Client: Which surface of the target does this minibinder cover?

Consultant: It covers a helical stretch, with the neighboring loops and strands, of a stress-response A/B barrel domain-containing protein from Agaricomycetes. All structures and outcomes here are computed predictions, plausible but never measured.

Client: The target sequence is: MAIQHVVLSKFKADVDEAGQAKIFNIARGYLATIPQAKNAAVGPPINSRLSRGYTYGMVVTFDDSTALGAYLQHPQHLALIQALNPYTEGMMVYQIEVPDGVMSKL

The starting binder is: NLEGLSPEERAAALREKAAEMGKELIKLAPEFKRILREMKEKGASEKLYRQLYRVLRSFVRFFKEKARQGLGKDIRRLFEMVFFM

Computed backbone of the complex, before any changes:
């Protein structure tokens, strides 16, 4: 079963918009090098009014739990965390299994 | 030491400490993940329990040291990022 991996996170208060943009570019670069991390996206909320204080998020699709495990132990995942860690105040992680055939419509 | 620093200088110092903690934890995380994977695949053995115990002792020492430095919230967040982000 495919996994939708959702992370909502908060930048530290002293990270301005220009700093956030640089961090997003770095994060996207690391994510692009991890073959198991399909359709990876990282960025700010479109509507901050409903974001509940979360100032960025990451969404990644994995083919199965084996792919998720490979992502979490990938050297570039550790590099991604090292890049994000100094600027991150908090996070929430939520993972959804997608039953086979639910995504048949694309 | 953060005393006498401006708000900007204090923020930069804290980010450097966070980056240093990240490097330290990255050395421990792959071994822990490997041991858990082997336990799932091969079942738990006395050898794997001994390896796990050594890694857990290292995590406990690391967490205690960072907590004494006032970095407990930061180390908890870093652990969560490394293992779950």
């Amino acid at each position: 079963m495919a996994i939708q991996h959702v992370v909502l996170s908060k930048f530290k208060a002293d990270v301005d918009e220009a700093g956030q943009a640089k961090i997003f570019n770095i994060a996207r670069g690391y994510l692009a090098t991890i073959p198991q991390a399909k359709n990876a996206a990282v960025g700010p909320p479109i509507n901050s009014r409903l974001s509940r204080g979360y100032t960025y998020g990451m969404v990644v699709t994995f083919d199965d739990s084996t792919a998720l495990g490979a992502y979490l132990q990938h050297p570039q995942h550790l590099a991604l965390i090292q890049a994000l860690n100094p600027y991150t105040e908090g996070m929430m992680v939520y993972q959804i299994e997608v039953p086979d055939g639910v995504m048949s419509k694309l | 030491n953060l005393e006498g620093l401006s708000p900007e200088e204090r923020a930069a110092a804290l980010r450097e400490k966070a980056a240093e903690m990240g490097k330290e934890l990255i050395k421990l995380a792959p071994e822990f993940k490997r041991i858990l994977r082997e336990m799932k695949e091969k079942g738990a053995s006395e050898k794997l329990y001994r390896q796990l115990y050594r890694v857990l002792r290292s995590f406990v020492r690391f967490f205690k040291e960072k907590a004494r430095q006032g970095l407990g919230k930061d180390i908890r967040r870093l652990f969560e990022m490394v293992f779950f982000m």

Each round builds on the incumbent, the best design so far. Does A18L+A19N+K33F raise, lower, or preserve binding?

Consultant: It lowers predicted binding. In the incumbent's first helix, A18 and A19 make backbone hydrogen bonds to target N85 and Q82, while K33 bonds to the backbone of target L72. The variant has no reliable pose, and no single replacement can be blamed.

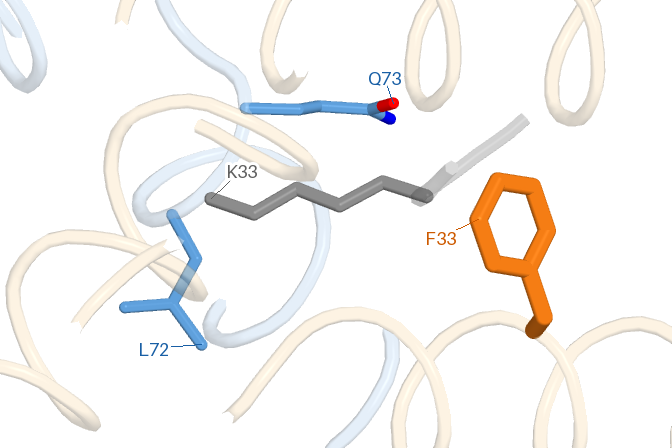
K33F is overlaid on the earlier pose, with the old side chain gray, the new one orange, and target L72 and Q73 blue. Here and below, any dashes link polar atoms that lie close in one sampled model; the discussion ignores those that don't recur across predictions.

Client: I'm tempted to drop R77T. Would I miss a better binder?

Consultant: No, drop it; modelled binding declines. Binder R77, in the third helix, hydrogen-bonds to target N85 and the T88 backbone. Threonine may be too short to reach them, though its placement is uncertain.

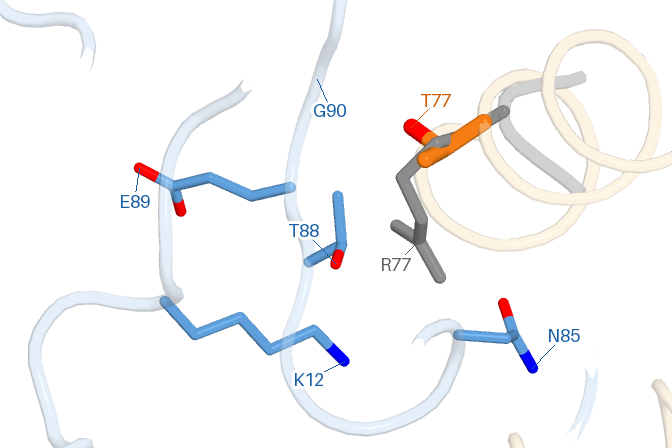
R77T is shown with target K12, N85, T88 and E89.

Client: Classify binding with A12K as increased, decreased, or unchanged.

Consultant: Roughly unchanged in the prediction, so the incumbent stays. Neither side chain at this first-helix position keeps a contact with the target.

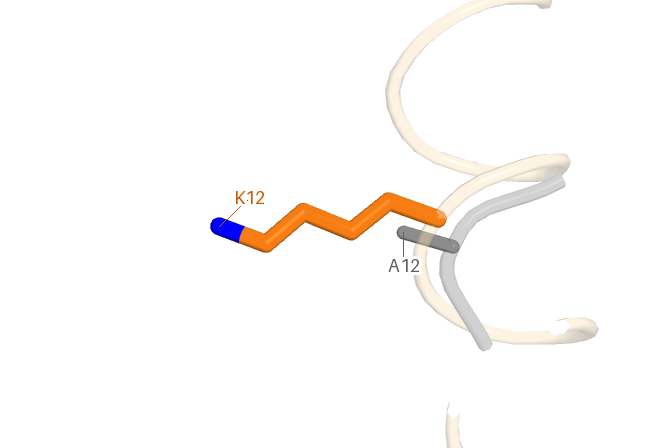
A12K is shown with no target residue close enough to draw.

Client: Can you tell me how binding shifts, if at all, with M81H?

Consultant: It is predicted to shift downward. Binder M81, in the third helix, nestles against target I81, L84, N85, T88 and M91. Polar, rigid histidine probably suits this largely hydrophobic patch poorly, and no dependable pose emerges.

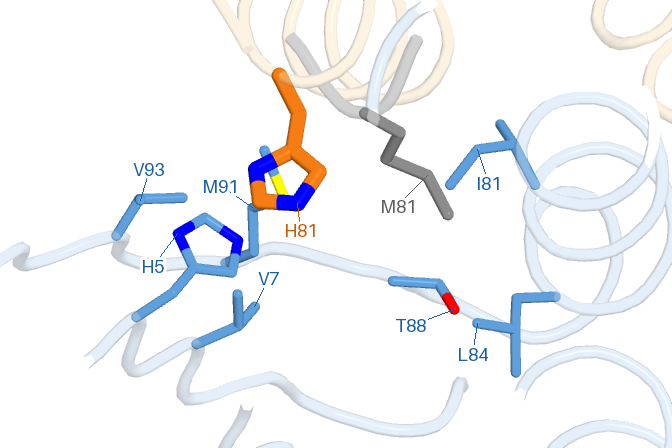
M81H is overlaid on the earlier pose near target I81, L84 and M91.

Client: Does A19N+I26V+K33S+M85V raise, lower, or preserve binding?

Consultant: It lowers expected binding. Binder I26 rests on target L78 and Q82, and the binder's terminal M85 lies among target V7, Y56, I81, L84 and M91. Valines might underfill both sites, but the pose is unresolved and the other replacements could also matter.

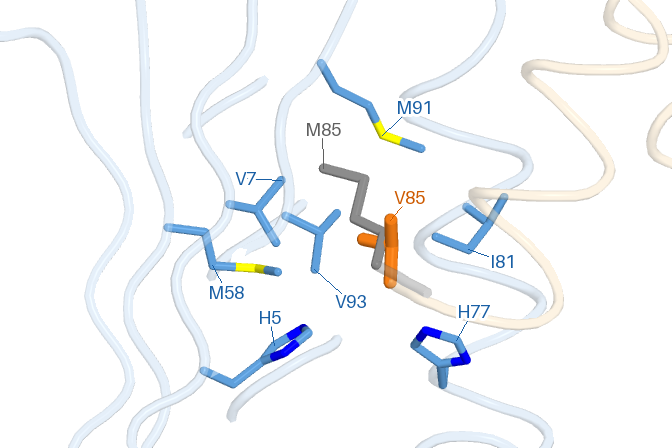
M85V is shown with target H5, V7, I81 and M91.

Client: Would dropping K33F+I75A+R77H mean missing a better binder?

Consultant: Yes, keep it; it is predicted to bind better and becomes the incumbent. Binder H77 hydrogen-bonds to target T88 and the backbones of T88 and G90, and no longer holds arginine's positive charge near target K12. Binder F33 trades a hydrogen bond for packing against target L72 and Q73, while position 75 has no lasting contact. Binder A19 and K23 lose their backbone bonds to target Q82. Histidine plausibly helps, but its effect isn't isolated.

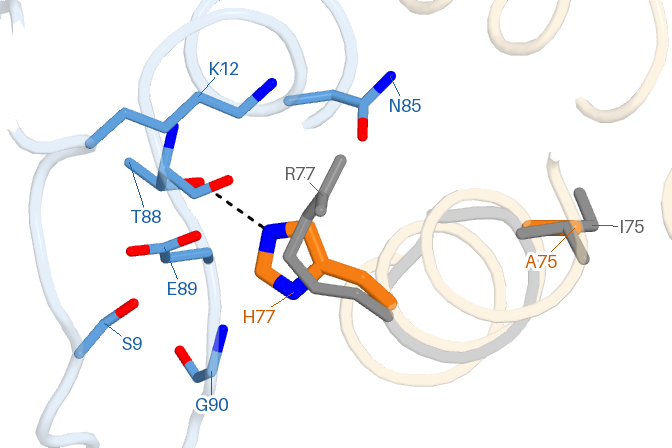
R77H and I75A are shown with target K12, T88, E89 and G90.

Client: Classify the effect of A19H+M81S+M85Y on binding.

Consultant: Greatly decreased, by prediction. Both replaced methionines sit against the target's hydrophobic patch around I81. Serine could leave a gap and tyrosine could crowd the site, but without a trustworthy pose I can't separate these from A19H.

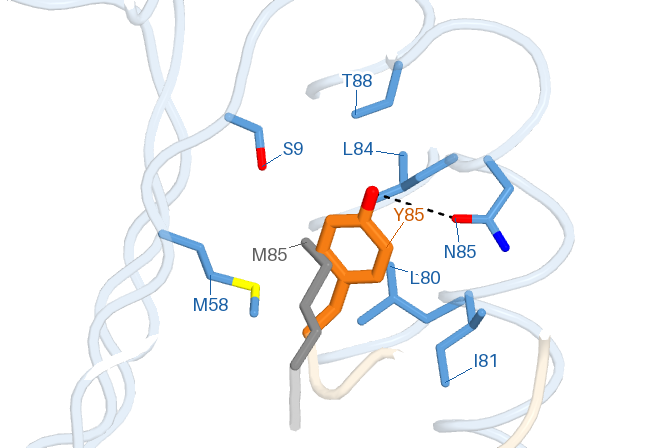
M85Y is shown with target M58, I81 and L84.

Client: How does binding shift, if at all, with K23R?

Consultant: Computed binding shifts sharply downward. Binder K23, in the first helix, only grazes target Q82, and arginine keeps its charge, yet the variant finds no convincing pose. The contacts don't explain this.

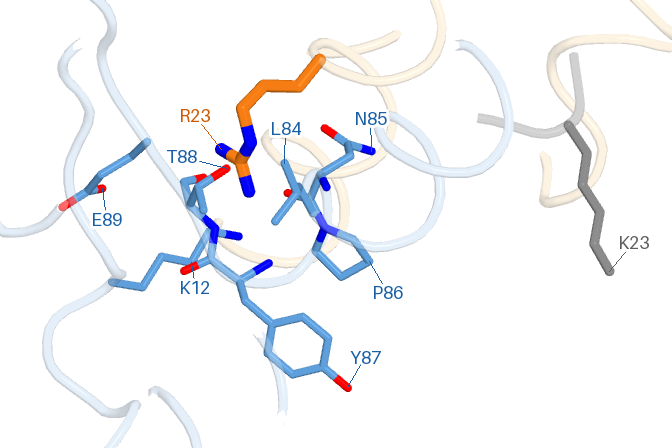
K23R is overlaid on the earlier pose with target N85, P86 and Y87.

Client: Indicate whether A19N alone raises, lowers, or preserves binding.

Consultant: It lowers predicted binding severely. Binder A19 just brushes target Q82, N85 and P86, so there is little contact to lose. Asparagine's poor fit to helices may matter, but the variant's placement is unclear.

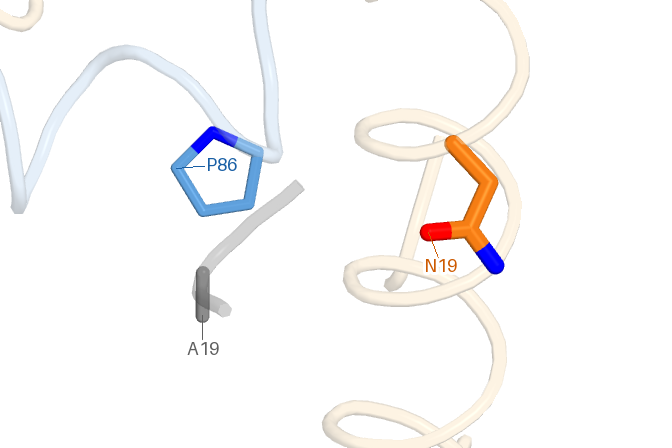
A19N is overlaid on the earlier pose beside target P86.

Client: If I drop A18L alone, do I miss a better binder?

Consultant: Yes, keep it; modelled binding improves, making it the incumbent. Like alanine, binder L18 makes a backbone bond to target N85 and rests on P86. Elsewhere, binder A19 regains its bond to target Q82, and binder D74 forms a salt bridge with target K12, so leucine may adjust how the helices sit. Its companions in the first round apparently masked a useful replacement.

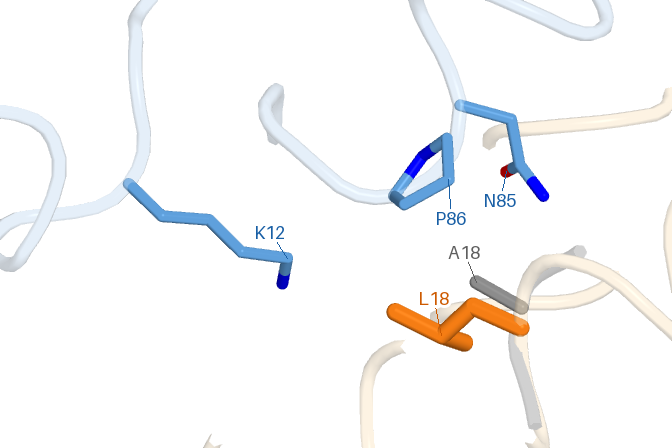
A18L is shown with target K12, N85 and P86.

Client: Is binding increased, decreased, or unchanged with R15G+G22L+K40L+V82A?

Consultant: Decreased steeply in the model. Binder R15 forms a salt bridge with target D14 and lies against P86 and Y87. Glycine would forfeit that and may loosen the helix. The other positions touch the target lightly at most, but with no settled pose the blame stays uncertain.

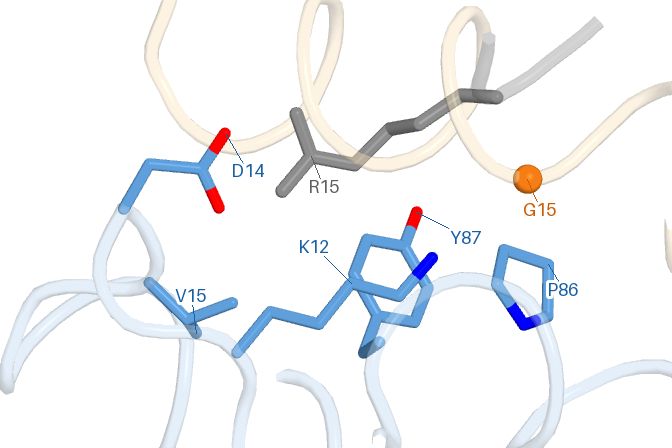
R15G is shown with target D14, P86 and Y87.

Client: Could you tell me how binding shifts with K40H+D74N+E80L+V82M?

Consultant: It is expected to shift downward. Binder M82 gains packing against target L78 and I81, while binder H40 and L80 only skim the target. However, neutral N74 loses the salt bridge to target K12, and binder R15 loses its hold on target D14, P86 and Y87. Those losses seem to outweigh the added packing.

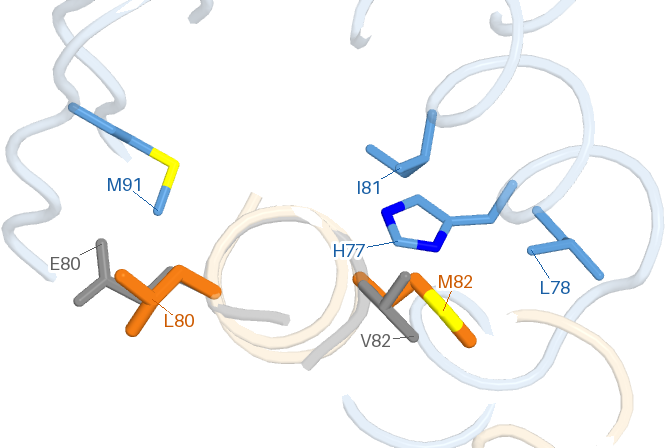
V82M and E80L are shown with target H77, L78, I81 and M91.

Client: Does L14R+A19E+P30I+H77Q raise, lower, or preserve binding?

Consultant: It raises predicted binding, and all four carry forward. Binder E19 keeps the backbone bond to target Q82 and adds packing on P86. Binder I30 meets target L78 as proline does, perhaps with a steadier helix, while R14 has no regular contact. Binder Q77 keeps the bonds to the target's T88 and G90 backbones but packs less broadly. Binder M81 regains target L84 and T88, though D74 loses its salt bridge. No one replacement earns the credit.

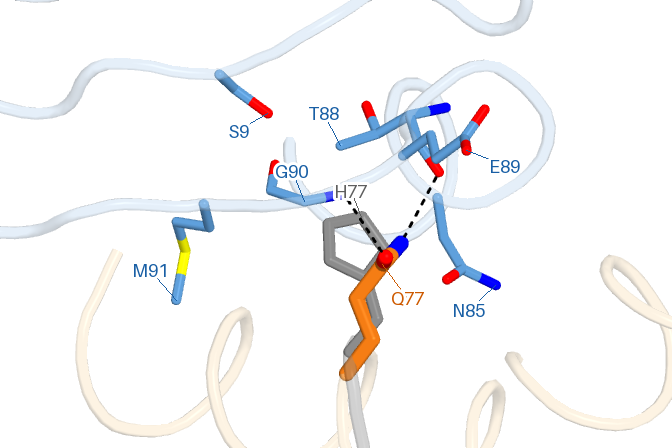
H77Q is shown with target T88, E89 and G90.

Client: I'm tempted to drop E19G+R37Y. Would that cost me a better binder?

Consultant: No, drop it; computed binding declines. Binder G19 loses the bond to target Q82 and hardly reaches P86. Binder Y37 loses arginine's hydrogen bond and packing with target Q73, and F33 slips off target L72. Either replacement could be loosening the first helix's grip.

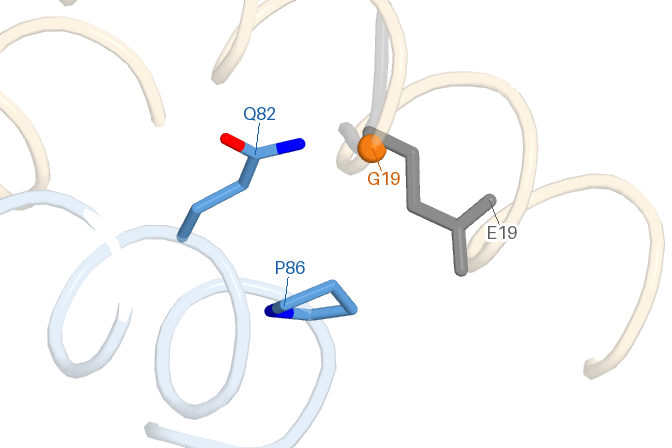
E19G is shown with target Q82 and P86.

Client: Classify the effect of A11T+Q77H on binding.

Consultant: Increased, by prediction, so this becomes the incumbent. Binder T11 packs against target D14, which alanine only grazes. Binder H77 restores the bond to the target's T88 side chain and the packing on E89 and G90. The salt bridge from binder D74 to target K12 returns, while binder M81 loses target T88. Either replacement may drive the gain.

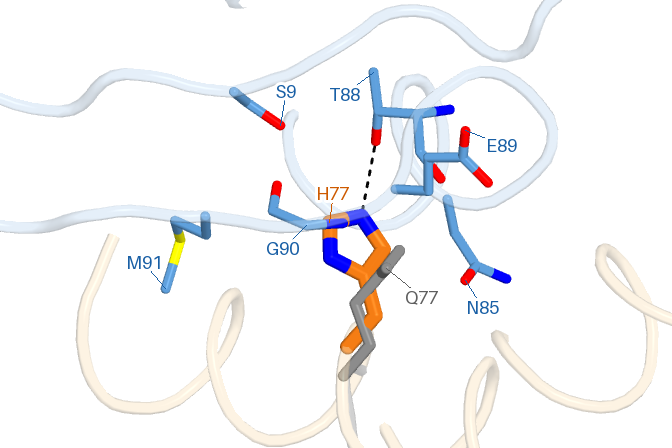
Q77H is shown with target T88, E89 and G90.

Client: How does binding shift, if at all, with E19W+M21S+F33L+M85L?

Consultant: Predicted binding shifts far downward. In the incumbent, E19 meets target Q82 and P86, F33 meets target Q73, and M21 brushes target N85. Branched leucine may fit the hydrophobic site worse than flexible M85, but no firm pose emerges to distinguish the causes.

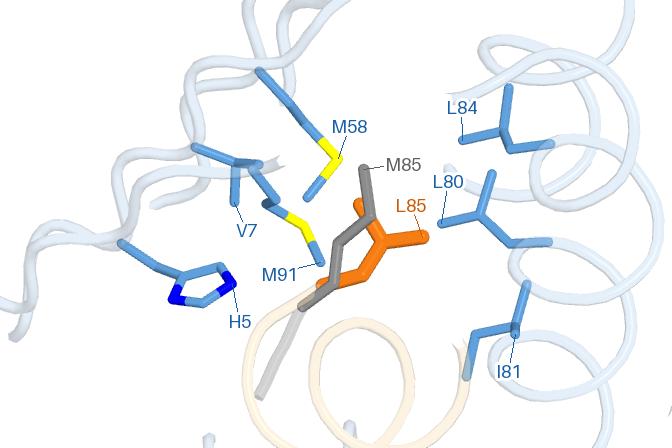
M85L is shown with target V7, I81, L84 and M91.

Client: Which design comes out best overall?

Consultant: The one carrying A11T+L14R+A18L+A19E+P30I+K33F+I75A+R77H, which is predicted to bind far better than the start, with a confidently modelled interface. Its sequence is: NLEGLSPEERTAARREKLEEMGKELIKLAIEFFRILREMKEKGASEKLYRQLYRVLRSFVRFFKEKARQGLGKDARHLFEMVFFM

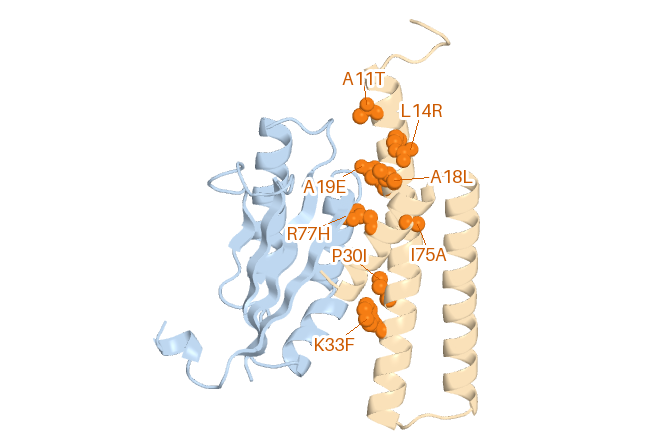
The final complex shows the target in pale blue and the binder in pale orange, with side chains changed from the start as orange spheres.

Client: What does this target want from a binder?

Consultant: The predictions favor flexible, hydrophobic methionines at binder positions 81 and 85, against the patch around target I81, although 85 is never varied alone. At binder 77 they favor histidine or glutamine, which reach the target's T88 and G90 backbones. They also favor complementary charges, with binder R15 facing target D14 and binder D74 facing target K12, though one improved design lacks the latter bridge.

Along the first helix, they favor L18 and, on less direct evidence, E19 against target P86, isoleucines at 26 and 30 against target L78, and F33 and R37 against target Q73. They disfavor N19, R23, T77 and H81 in the binder, each even alone, along with combinations that put glycine at 15 or 19 or gain packing at the expense of the salt bridges.